Side-chain swaps in a nanobody against a Neisseria musculi thioesterase-like protein

The starting design is a 113-residue nanobody (VHH) that the modelling cannot place with any certainty on its target, a thioesterase-like superfamily protein from Neisseria musculi. Every structure and every effect on binding described here is computed, not measured.

Target sequence: MTRIPIRNYHLDGYGHVNNARYLEFFEEARWNFFGQHRLLPLPEGIILVVARIDIRYLSAAREGQTLAVDTRVRAASERRVMLEQTARCAENGRAAAQAAVTLASVCAESGAAADLPFEFAALLSRQLYRQPAAQACADNKTI

Starting nanobody: DVQLQASGGGSVQAGGSLRLSCVASQNISDIEVAGWYRQVPGSQRERVALIADLLRMYAGSVEGRFTISRDNAKNSIYLQMNNLKPEDSAVYYCRANSSSQYWGQGTQVTVSS

Folding the sequences together gives this model.
């Protein structure tokens, strides 16, 4: 969980957090998430780079509010890590933005695609997030 | 260190199926990550599939055709290989745990056209 106090320099001309600021907030949250879980650095000269971000803007955030940014691992493949990130207003619990982030595993020297290291997959699996609604429905007897 | 024994290889025609098994010498529930690798003589081993908890990872050349799984009750890790191609011919090895360097013996898979 990364907490970001909203300041006036975050705002656009309408008094709302500028849409581009969310990309910066999500990046800070990813660094904190990987640091907290000791997921970096990757061995063998491999780095993770952002290949794609799909972002949805859900509600406005304003000066004086605090965004709580949550980062979760949704999936991984041979050379990709899929994250879900949600920025919520801490004061009212409303989601301000949500992003699906694709990270690509590459060799830092060559830039070529590289397999996720074996040991990294073990660490990453500890952070795996299932879709709670699908899991909850599987166990729920209500019709 | 966990010792693993791979088996289930053999000869099969292209389009056929095989199921490889990897039996652990210790309780497999202590294994956080396991994988299948393959090697053609003169080449380096390549990773084919990896399982870590709910994560399943596959090489692009086998995705959709191979399935990795584990069965804690049988202390085993499996590789189901469907729609086999001559290019899948190799010695297959299994590996466990992030710090393990023990490969165990491999099992030969031969796919004829």
């Amino acid at each position: 969980m990364t907490r970001i106090p909203i300041r006036n320099y975050h705002l656009d001309g309408y008094g709302h957090v500028n849409n581009a600021r969310y990309l910066e907030f999500f990046e800070e949250a990813r660094w904190n998430f990987f640091g907290q879980h000791r997921l970096l650095p990757l061995p063998e000269g491999i780095i993770l780079v952002v290949a794609r971000i799909d972002i949805r803007y859900l509600s406005a955030a304003r000066e004086g509010q605090t965004l709580a940014v949550d980062t979760r691992v949704r999936a991984a493949s041979e050379r990709r890590v899929m994250l879900e990130q949600t920025a919520r207003c801490a004061e009212n619990g409303r989601a301000a933005a949500q992003a699906a982030v694709t990270l690509a595993s590459v060799c830092a020297e060559s830039g070529a695609a590289a397999d996720l290291p074996f040991e990294f997959a073990a660490l990453l699996s500890r952070q795996l997030y299932r879709q709670p609604a699908a899991q909850a429905c599987a166990d729920n007897k209500t019709i | 260190d966990v010792q693993l024994q791979a088996s289930g290889g053999g000869s099969v025609q292209a389009g056929g199926s095989l199921r490889l098994s990897c039996v652990a010498s210790q309780n497999i529930s202590d294994i956080e990550v396991a994988g299948w690798y393959r090697q053609v003589p003169g080449s380096q081993r390549e990773r084919v599939a990896l399982i870590a908890d709910l994560l399943r990872m596959y090489a692009g050349s086998v995705e959709g055709r191979f399935t990795i799984s584990r069965d804690n009750a049988k202390n085993s890790i499996y590789l189901q290989m469907n729609n086999l191609k001559p290019e899948d011919s190799a010695v297959y090895y299994c590996r466990a745990n992030s710090s393990s360097q023990y490969w165990g013996q491999g099992t030969q898979v031969t796919v004829s056209s």

Numbering runs sequentially along each chain and follows no antibody scheme. All swaps are in the nanobody, and each mutant is built on and compared with the parent, meaning the best design up to that point.

1. The Met57Leu mutant shows greatly improved predicted binding. The nanobody now settles into a defined position, with Leu57 in CDR2 lying against target Ala76 and Ser77, on a strand, and Glu78 in the adjoining loop. Leucine is branched and less flexible than methionine, which may suit this patch, though the start offers no reliable contacts for comparison. This becomes the parent.

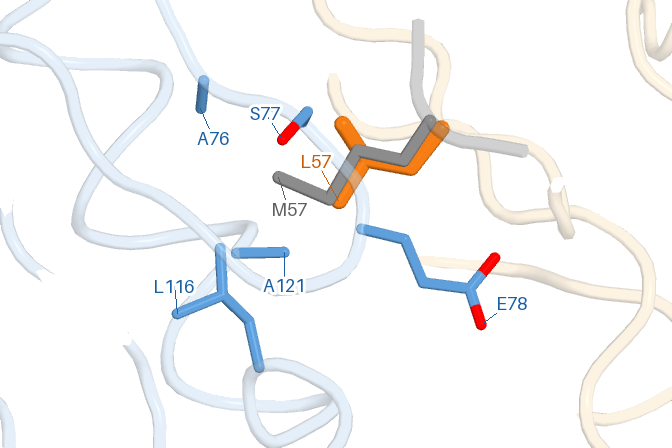
Met57Leu, with the old side chain in gray, the new one in orange, and target residues including Ala76, Ser77 and Glu78 in blue. Dashes in these pictures mark polar contacts in a single prediction; only those that persist from model to model count as bonds in the text.

2. Val33Ala + Leu54Asp strengthens predicted binding. In CDR1, Ala33 keeps valine's contacts with Phe118 and Ala122 on the target helix. In CDR2, Leu54 only grazes target Arg130, while Asp54 grazes both it and Leu128, and the nanobody's Leu55 gains a contact with target Ala76. An acid near an arginine is plausibly helpful, but the two effects cannot be separated. Both swaps are kept.

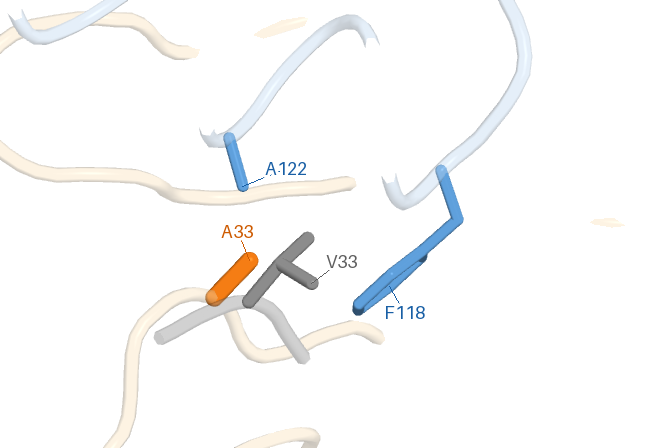
Val33Ala beside target Phe118 and Ala122.

3. Judged against the parent, Leu50Val + Ala52Gly + Leu55Lys + Ala59Ser confers much poorer predicted binding, and no reliable placement remains. In the parent's CDR2, Leu50 rests on target Phe118 and Ala121, and Leu55 sits among target Ala76, Ala121, Ser125 and Leu128, while the two replaced alanines touch only lightly. Shortening one leucine and putting a charge in the other's largely nonpolar site are the likeliest causes.

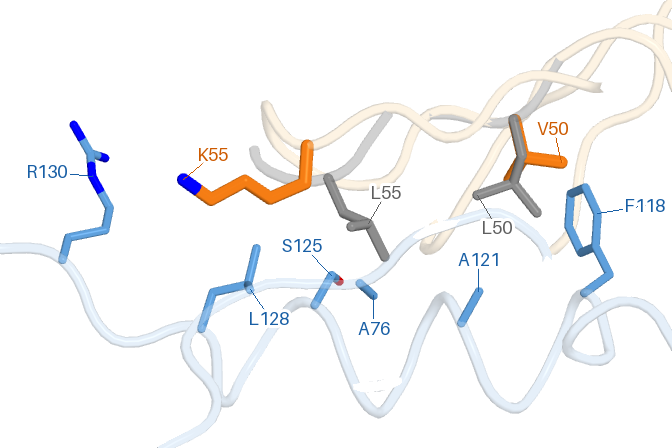
Leu55Lys and Leu50Val laid onto the parent's pose, with target Ala76, Phe118, Ala121, Ser125 and Leu128.

4. The Ala33Leu + Leu50Met + Ala52Met + Arg95Met mutant shows sharply reduced predicted binding and has no settled pose. The parent's Ala33 and Ala52 both face the target helix around Ala122, where larger side chains may not fit. Replacing Arg95 in CDR3 also removes the charge that pairs with target Glu119. Any of the four swaps could contribute.

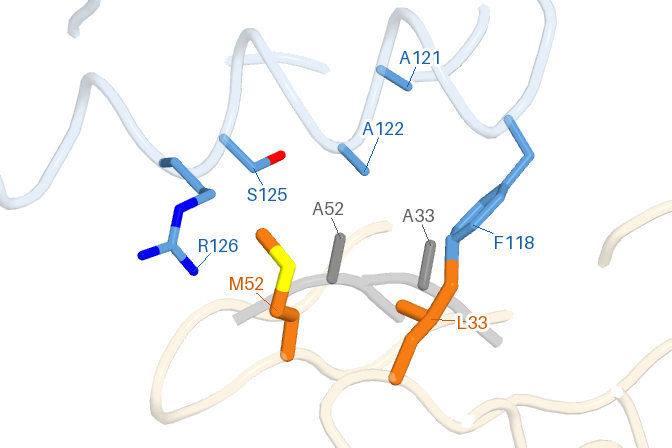
Ala52Met and Ala33Leu with target Phe118, Ala121, Ala122 and Ser125.

5. Arg95Ile greatly weakens predicted binding. Arginine both lies against target Phe118 and forms a salt bridge with target Glu119. Isoleucine keeps the first contact but cannot make the second, and the nanobody's Tyr37 also comes away from target Phe118. Since this is a single swap, it is good evidence that nonpolar contact alone cannot replace arginine here.

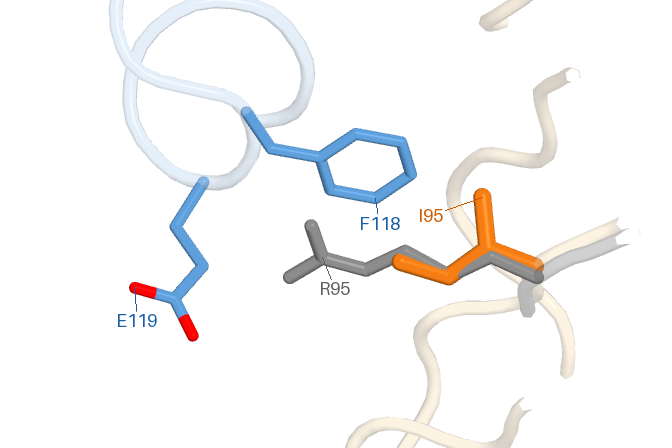
Arg95Ile beside target Phe118 and Glu119.

6. Compared with the parent, Glu32Arg confers diminished binding in the model. Glu32 in CDR1 forms a salt bridge with target Arg126, and the swap puts two positive charges close together instead. The nanobody's Arg95 also loses its contacts with target Phe118 and Glu119. A new hydrogen bond from nanobody Ser98 to that glutamate apparently does not compensate.

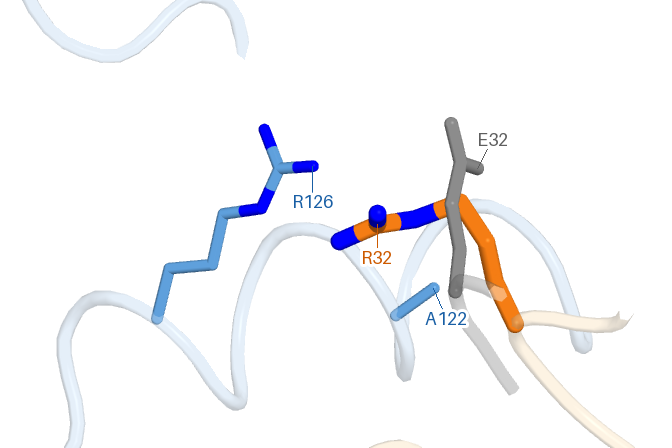
Glu32Arg with target Ala122 and Arg126.

7. The Ala34Met mutant shows essentially unchanged predicted binding. Either side chain at this CDR1 position only brushes target Phe118, so the added bulk brings no real packing. Neighbouring Ala33 loses its contact with target Ala122 at no evident cost. The parent stays.

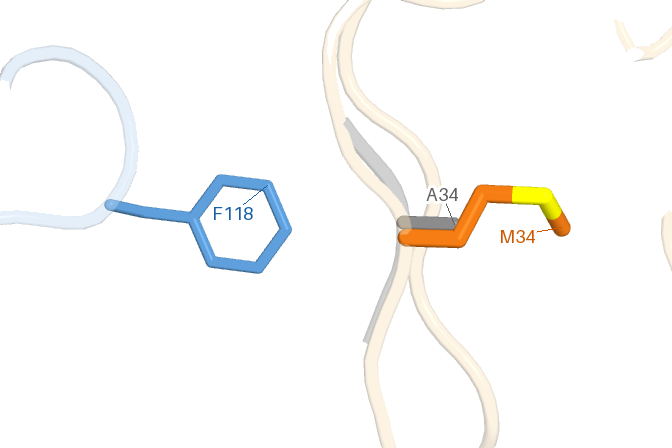
Ala34Met near target Phe118.

8. Ala34Phe + Leu50Met + Leu57Met + Asn97Met severely weakens predicted binding. Phe34 still only skims target Phe118, Met50 adds target Ala122, and Met57 gives up target Ala76 while reaching Glu78, Leu116 and Ala121. Met97 in CDR3 trades a hydrogen bond to target Glu119 for packing. Meanwhile the nanobody's Ala33, Tyr37 and Leu55 each lose a contact with the helix, so the new contacts may come at the expense of overall fit. Given the first mutant, the return to Met57 is a reasonable suspect.

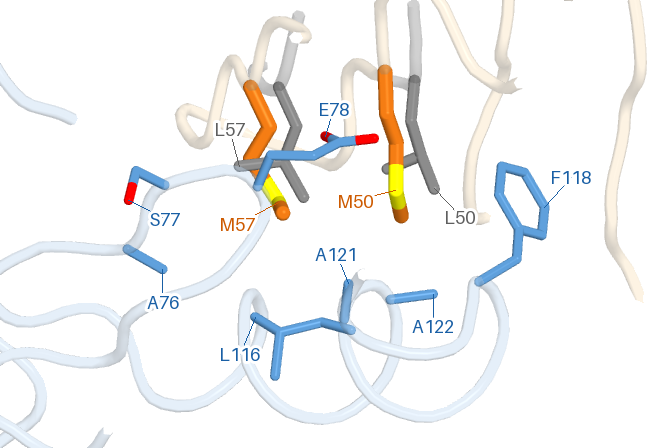
Leu57Met and Leu50Met with target Ala76, Ser77, Glu78, Leu116, Phe118 and Ala121.

9. Judged against the parent, Leu57Ile confers no real change in predicted binding. Isoleucine keeps leucine's contacts with target Ala76 and Ser77 and also lies against Glu78. Either branched hydrophobic residue seems to serve, and the parent keeps leucine.

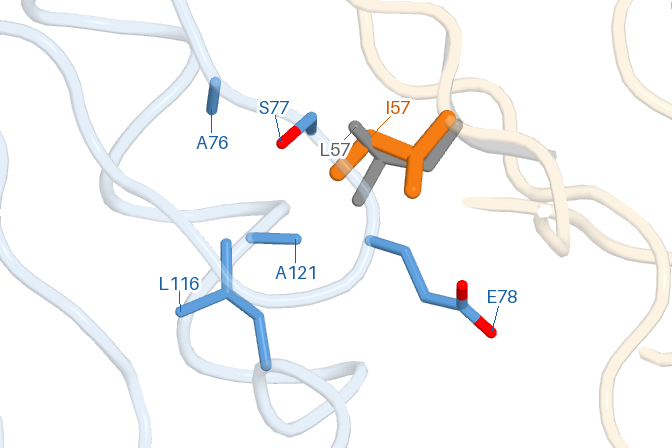
Leu57Ile beside target Ala76, Ser77 and Glu78.

10. The Asp53Ala + Asp54Ser + Leu55Asp + Arg95Asp mutant shows far weaker predicted binding and can no longer be placed reliably. It removes the Asp53 side chain, at a position that hydrogen bonds to target Ser125, along with the acid near target Arg130. Probably more damaging, it puts one carboxylate in Leu55's nonpolar site and another where Arg95 pairs with target Glu119.

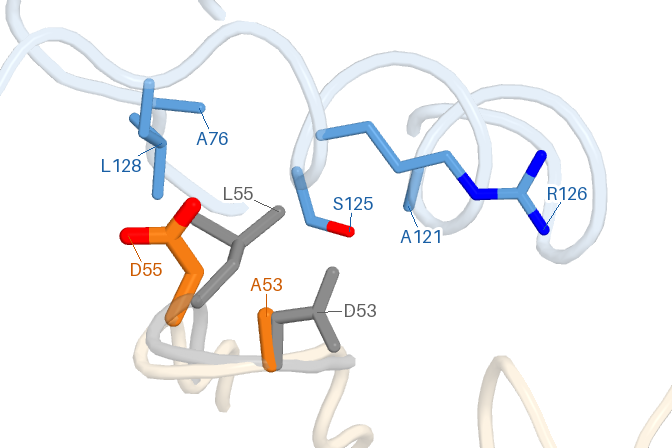
Leu55Asp and Asp53Ala laid onto the parent's pose, with target Ala76, Ala121, Ser125, Arg126 and Leu128.

11. Ala52Thr + Asp54Leu greatly weakens modelled binding. Locally both look like gains, as light touches become a hydrogen bond and packing between Thr52 and target Ser125, and packing between Leu54 and target Leu128. However, the nanobody's Leu55 loses target Ala121, and the acid near target Arg130 is gone. Crowding by threonine or the lost charge may be responsible, though the contacts do not fully explain so large a drop.

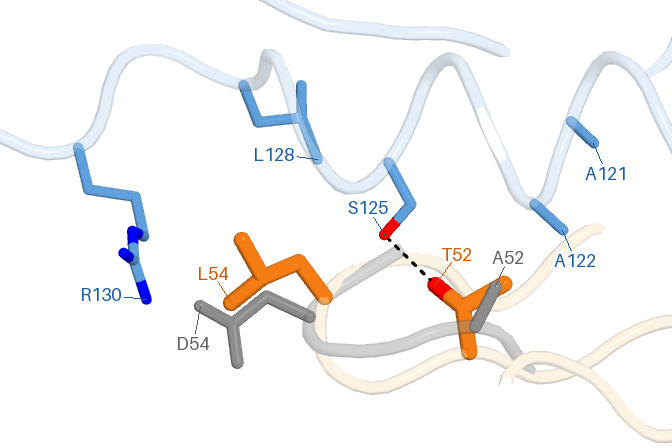
Ala52Thr and Asp54Leu with target Ala121, Ser125, Leu128 and Arg130.

12. Relative to the parent, Ile31Met + Ala34Leu + Asp54Glu + Asn97Leu confers about the same predicted binding. Glu54 makes a salt bridge with target Arg130. Leu97 lies against target Phe118 and Glu119, and nanobody Gln101 takes over from Asn97 in hydrogen bonding to that glutamate. Met31 and Leu34 make little or no contact, while the nanobody's Ala33 and Tyr37 lose target Ala122 and Phe118 respectively. Gains and losses may cancel, and the set is not kept.

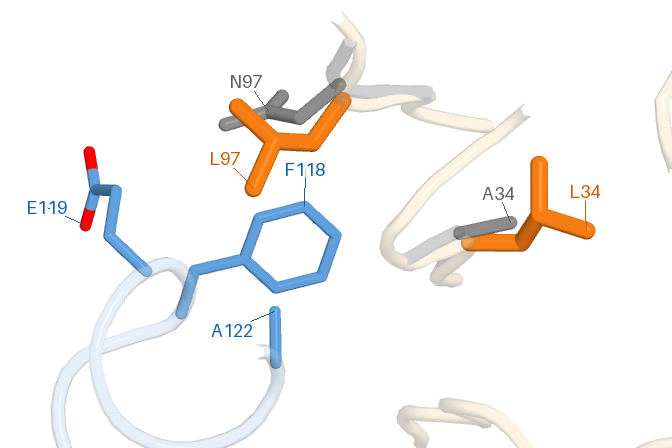
Asn97Leu and Ala34Leu with target Phe118, Glu119 and Ala122.

13. The Asp54Trp mutant shows reduced predicted binding. Tryptophan lies against target Arg130, which aspartate only grazes, but it gives up the negative charge and a light touch on target Leu128. This suggests that complementary charge is worth more here than contact area.

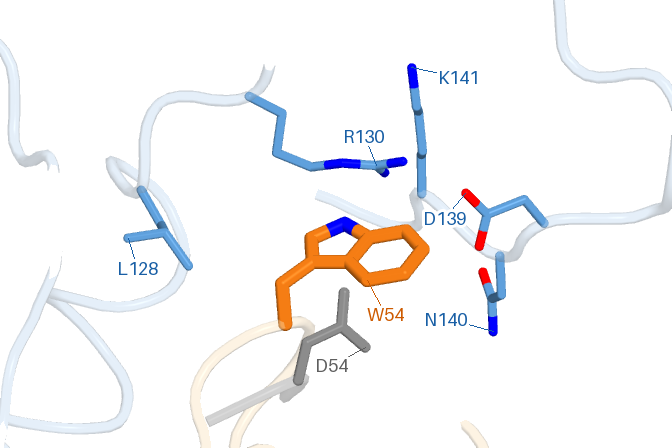
Asp54Trp with target Leu128, Arg130, Asp139, Asn140 and Lys141.

14. Tyr58Ala weakens predicted binding. Both residues make only glancing contact with target Glu78, so the interface contacts do not explain the loss. The tyrosine may help hold CDR2 in shape.

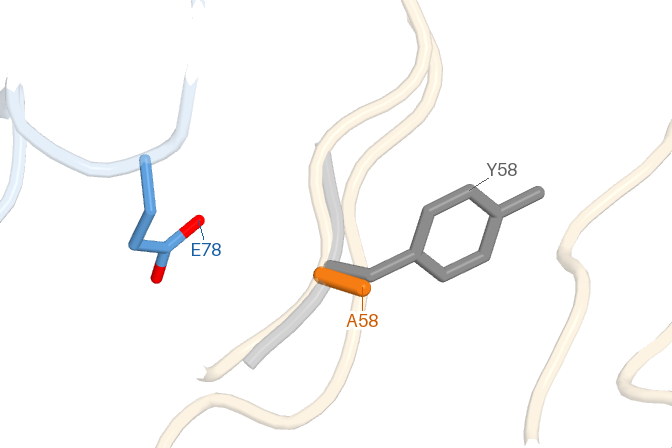
Tyr58Ala near target Glu78.

15. Judged against the parent, Ala34Met + Asn97Leu + Ser98Lys + Gln101Asn confers improved predicted binding. Leu97 gives up asparagine's hydrogen bond and rests on target Phe118 and Glu119, while Asn101 hydrogen bonds to that glutamate, which Gln101 only brushes in the parent. Met34 stays marginal, Lys98 makes no lasting contact, and nanobody Tyr37 leaves target Phe118. Dividing packing and hydrogen bonding between two CDR3 residues may help, but mutant 12 has a similar arrangement without a gain, so no single swap earns the credit. All four are carried forward.

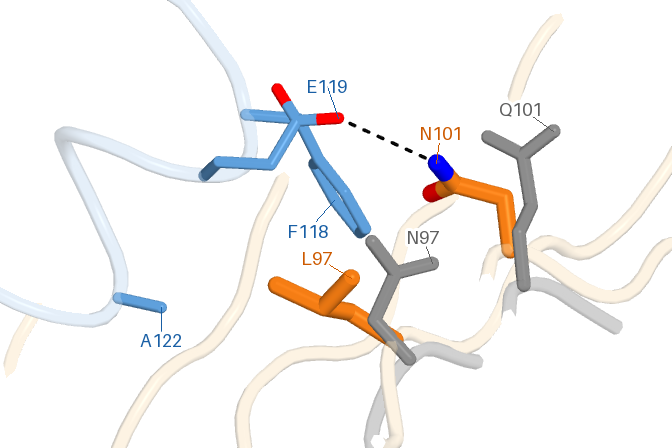
Asn97Leu and Gln101Asn with target Phe118, Glu119 and Ala122.

16. The Arg56Ile mutant shows about the same predicted binding as this new parent. Although the position lies between the nanobody's two well-packed leucines, Leu55 and Leu57, neither side chain holds a contact with the target. The parent is retained.

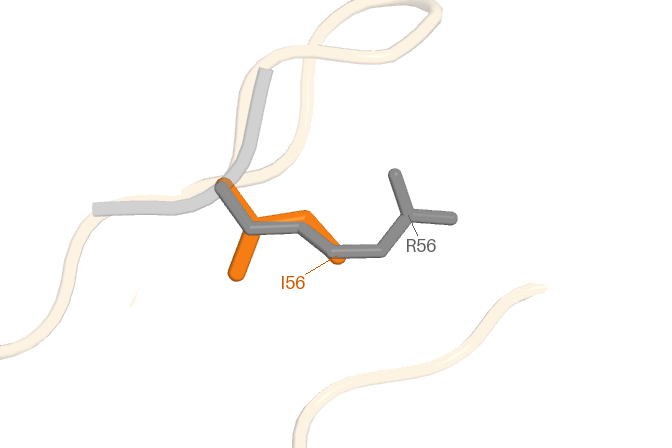
Arg56Ile, with no target residue near enough to be drawn.

17. Ile31Phe + Asp53Gly + Arg56Ile + Leu57Ile strengthens predicted binding. The contacts give no clear reason: Phe31 has no stable partner, Gly53 loses the hydrogen bond to target Ser125, Ile56 just reaches target Ala76, and Ile57 covers the same residues as leucine. The swaps at 56 and 57 are each neutral alone, which points to the other two or to the combination. Perhaps glycine lets CDR2 settle more comfortably. This becomes the parent.

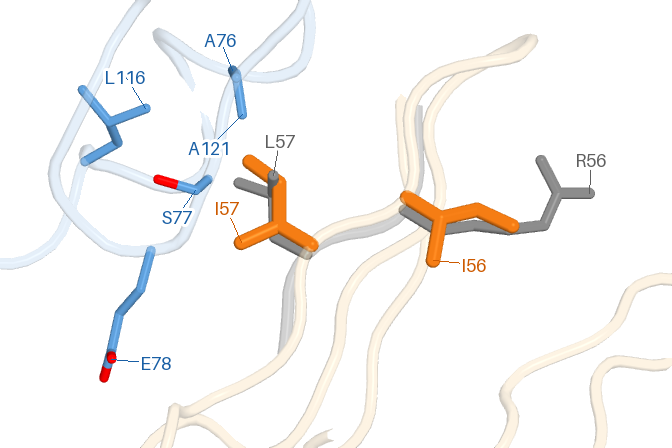
Leu57Ile and Arg56Ile with target Ala76, Ser77 and Glu78.

18. Against that parent, Glu32Asp + Ile57Gln confers much weaker predicted binding. Asp32 gains a salt bridge with target Arg126, whereas Glu32 in this parent only grazes target Ala122. Gln57, however, keeps only target Ser77 and loses Ala76 and Glu78. The flexible, polar side chain at 57 is the likelier cause, consistent with methionine's poor showing there, though neither swap is tested alone.

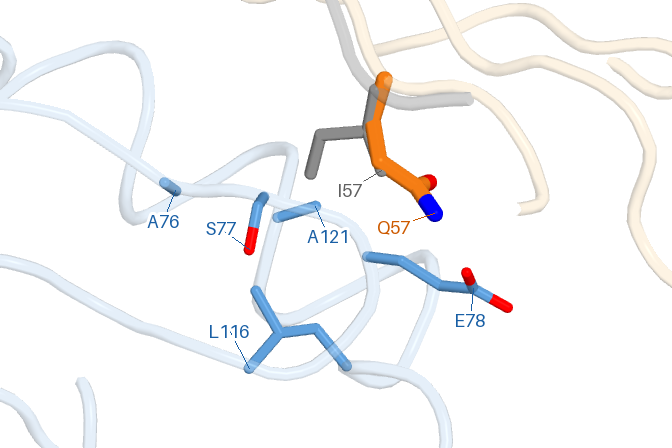
Ile57Gln beside target Ala76, Ser77 and Glu78.

The best design overall is mutant 17, which has a confidently modelled interface and is predicted to bind far better than the start.

Final nanobody: DVQLQASGGGSVQAGGSLRLSCVASQNISDFEAMGWYRQVPGSQRERVALIAGDLIIYAGSVEGRFTISRDNAKNSIYLQMNNLKPEDSAVYYCRALKSSNYWGQGTQVTVSS

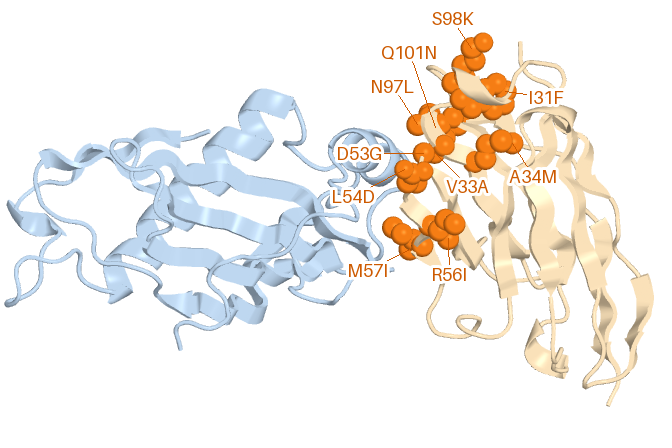
The whole final complex, with the target in pale blue, the nanobody in pale orange and the side chains that differ from the start as orange spheres.

The predictions favor a binder that covers the target helix around Phe118 and Ala121, and the nearby strand at Ala76 and Ser77, with moderately sized hydrophobic side chains. The nanobody's Ala33, Leu50 and Leu97 gather around target Phe118, Leu55 spans helix and strand, and position 57 does best with leucine or isoleucine against the strand.

Around that core, they favor matched polar partners. Arg95 pairs with target Glu119 and is the best supported of these, with Asn101 hydrogen bonding to the same residue. Asp54 forms a salt bridge with target Arg130 in the final model. The framework adds hydrogen bonds from Arg47 to the backbone of target Leu116 and from the Gly60 backbone to target Glu78, although no swap tests either.

On the evidence of single swaps, the nanobody should avoid methionine at 57, a positive charge at 32, tryptophan at 54, and the loss of Arg95 or Tyr58. Combined swaps suggest, less firmly, keeping Leu50 and Ala52 and avoiding a charge at 55 or glutamine at 57. Positions 34 and 56 appear tolerant. An extra hydrogen bond or salt bridge is not expected to pay off if the hydrophobic fit of CDR2 suffers along with it.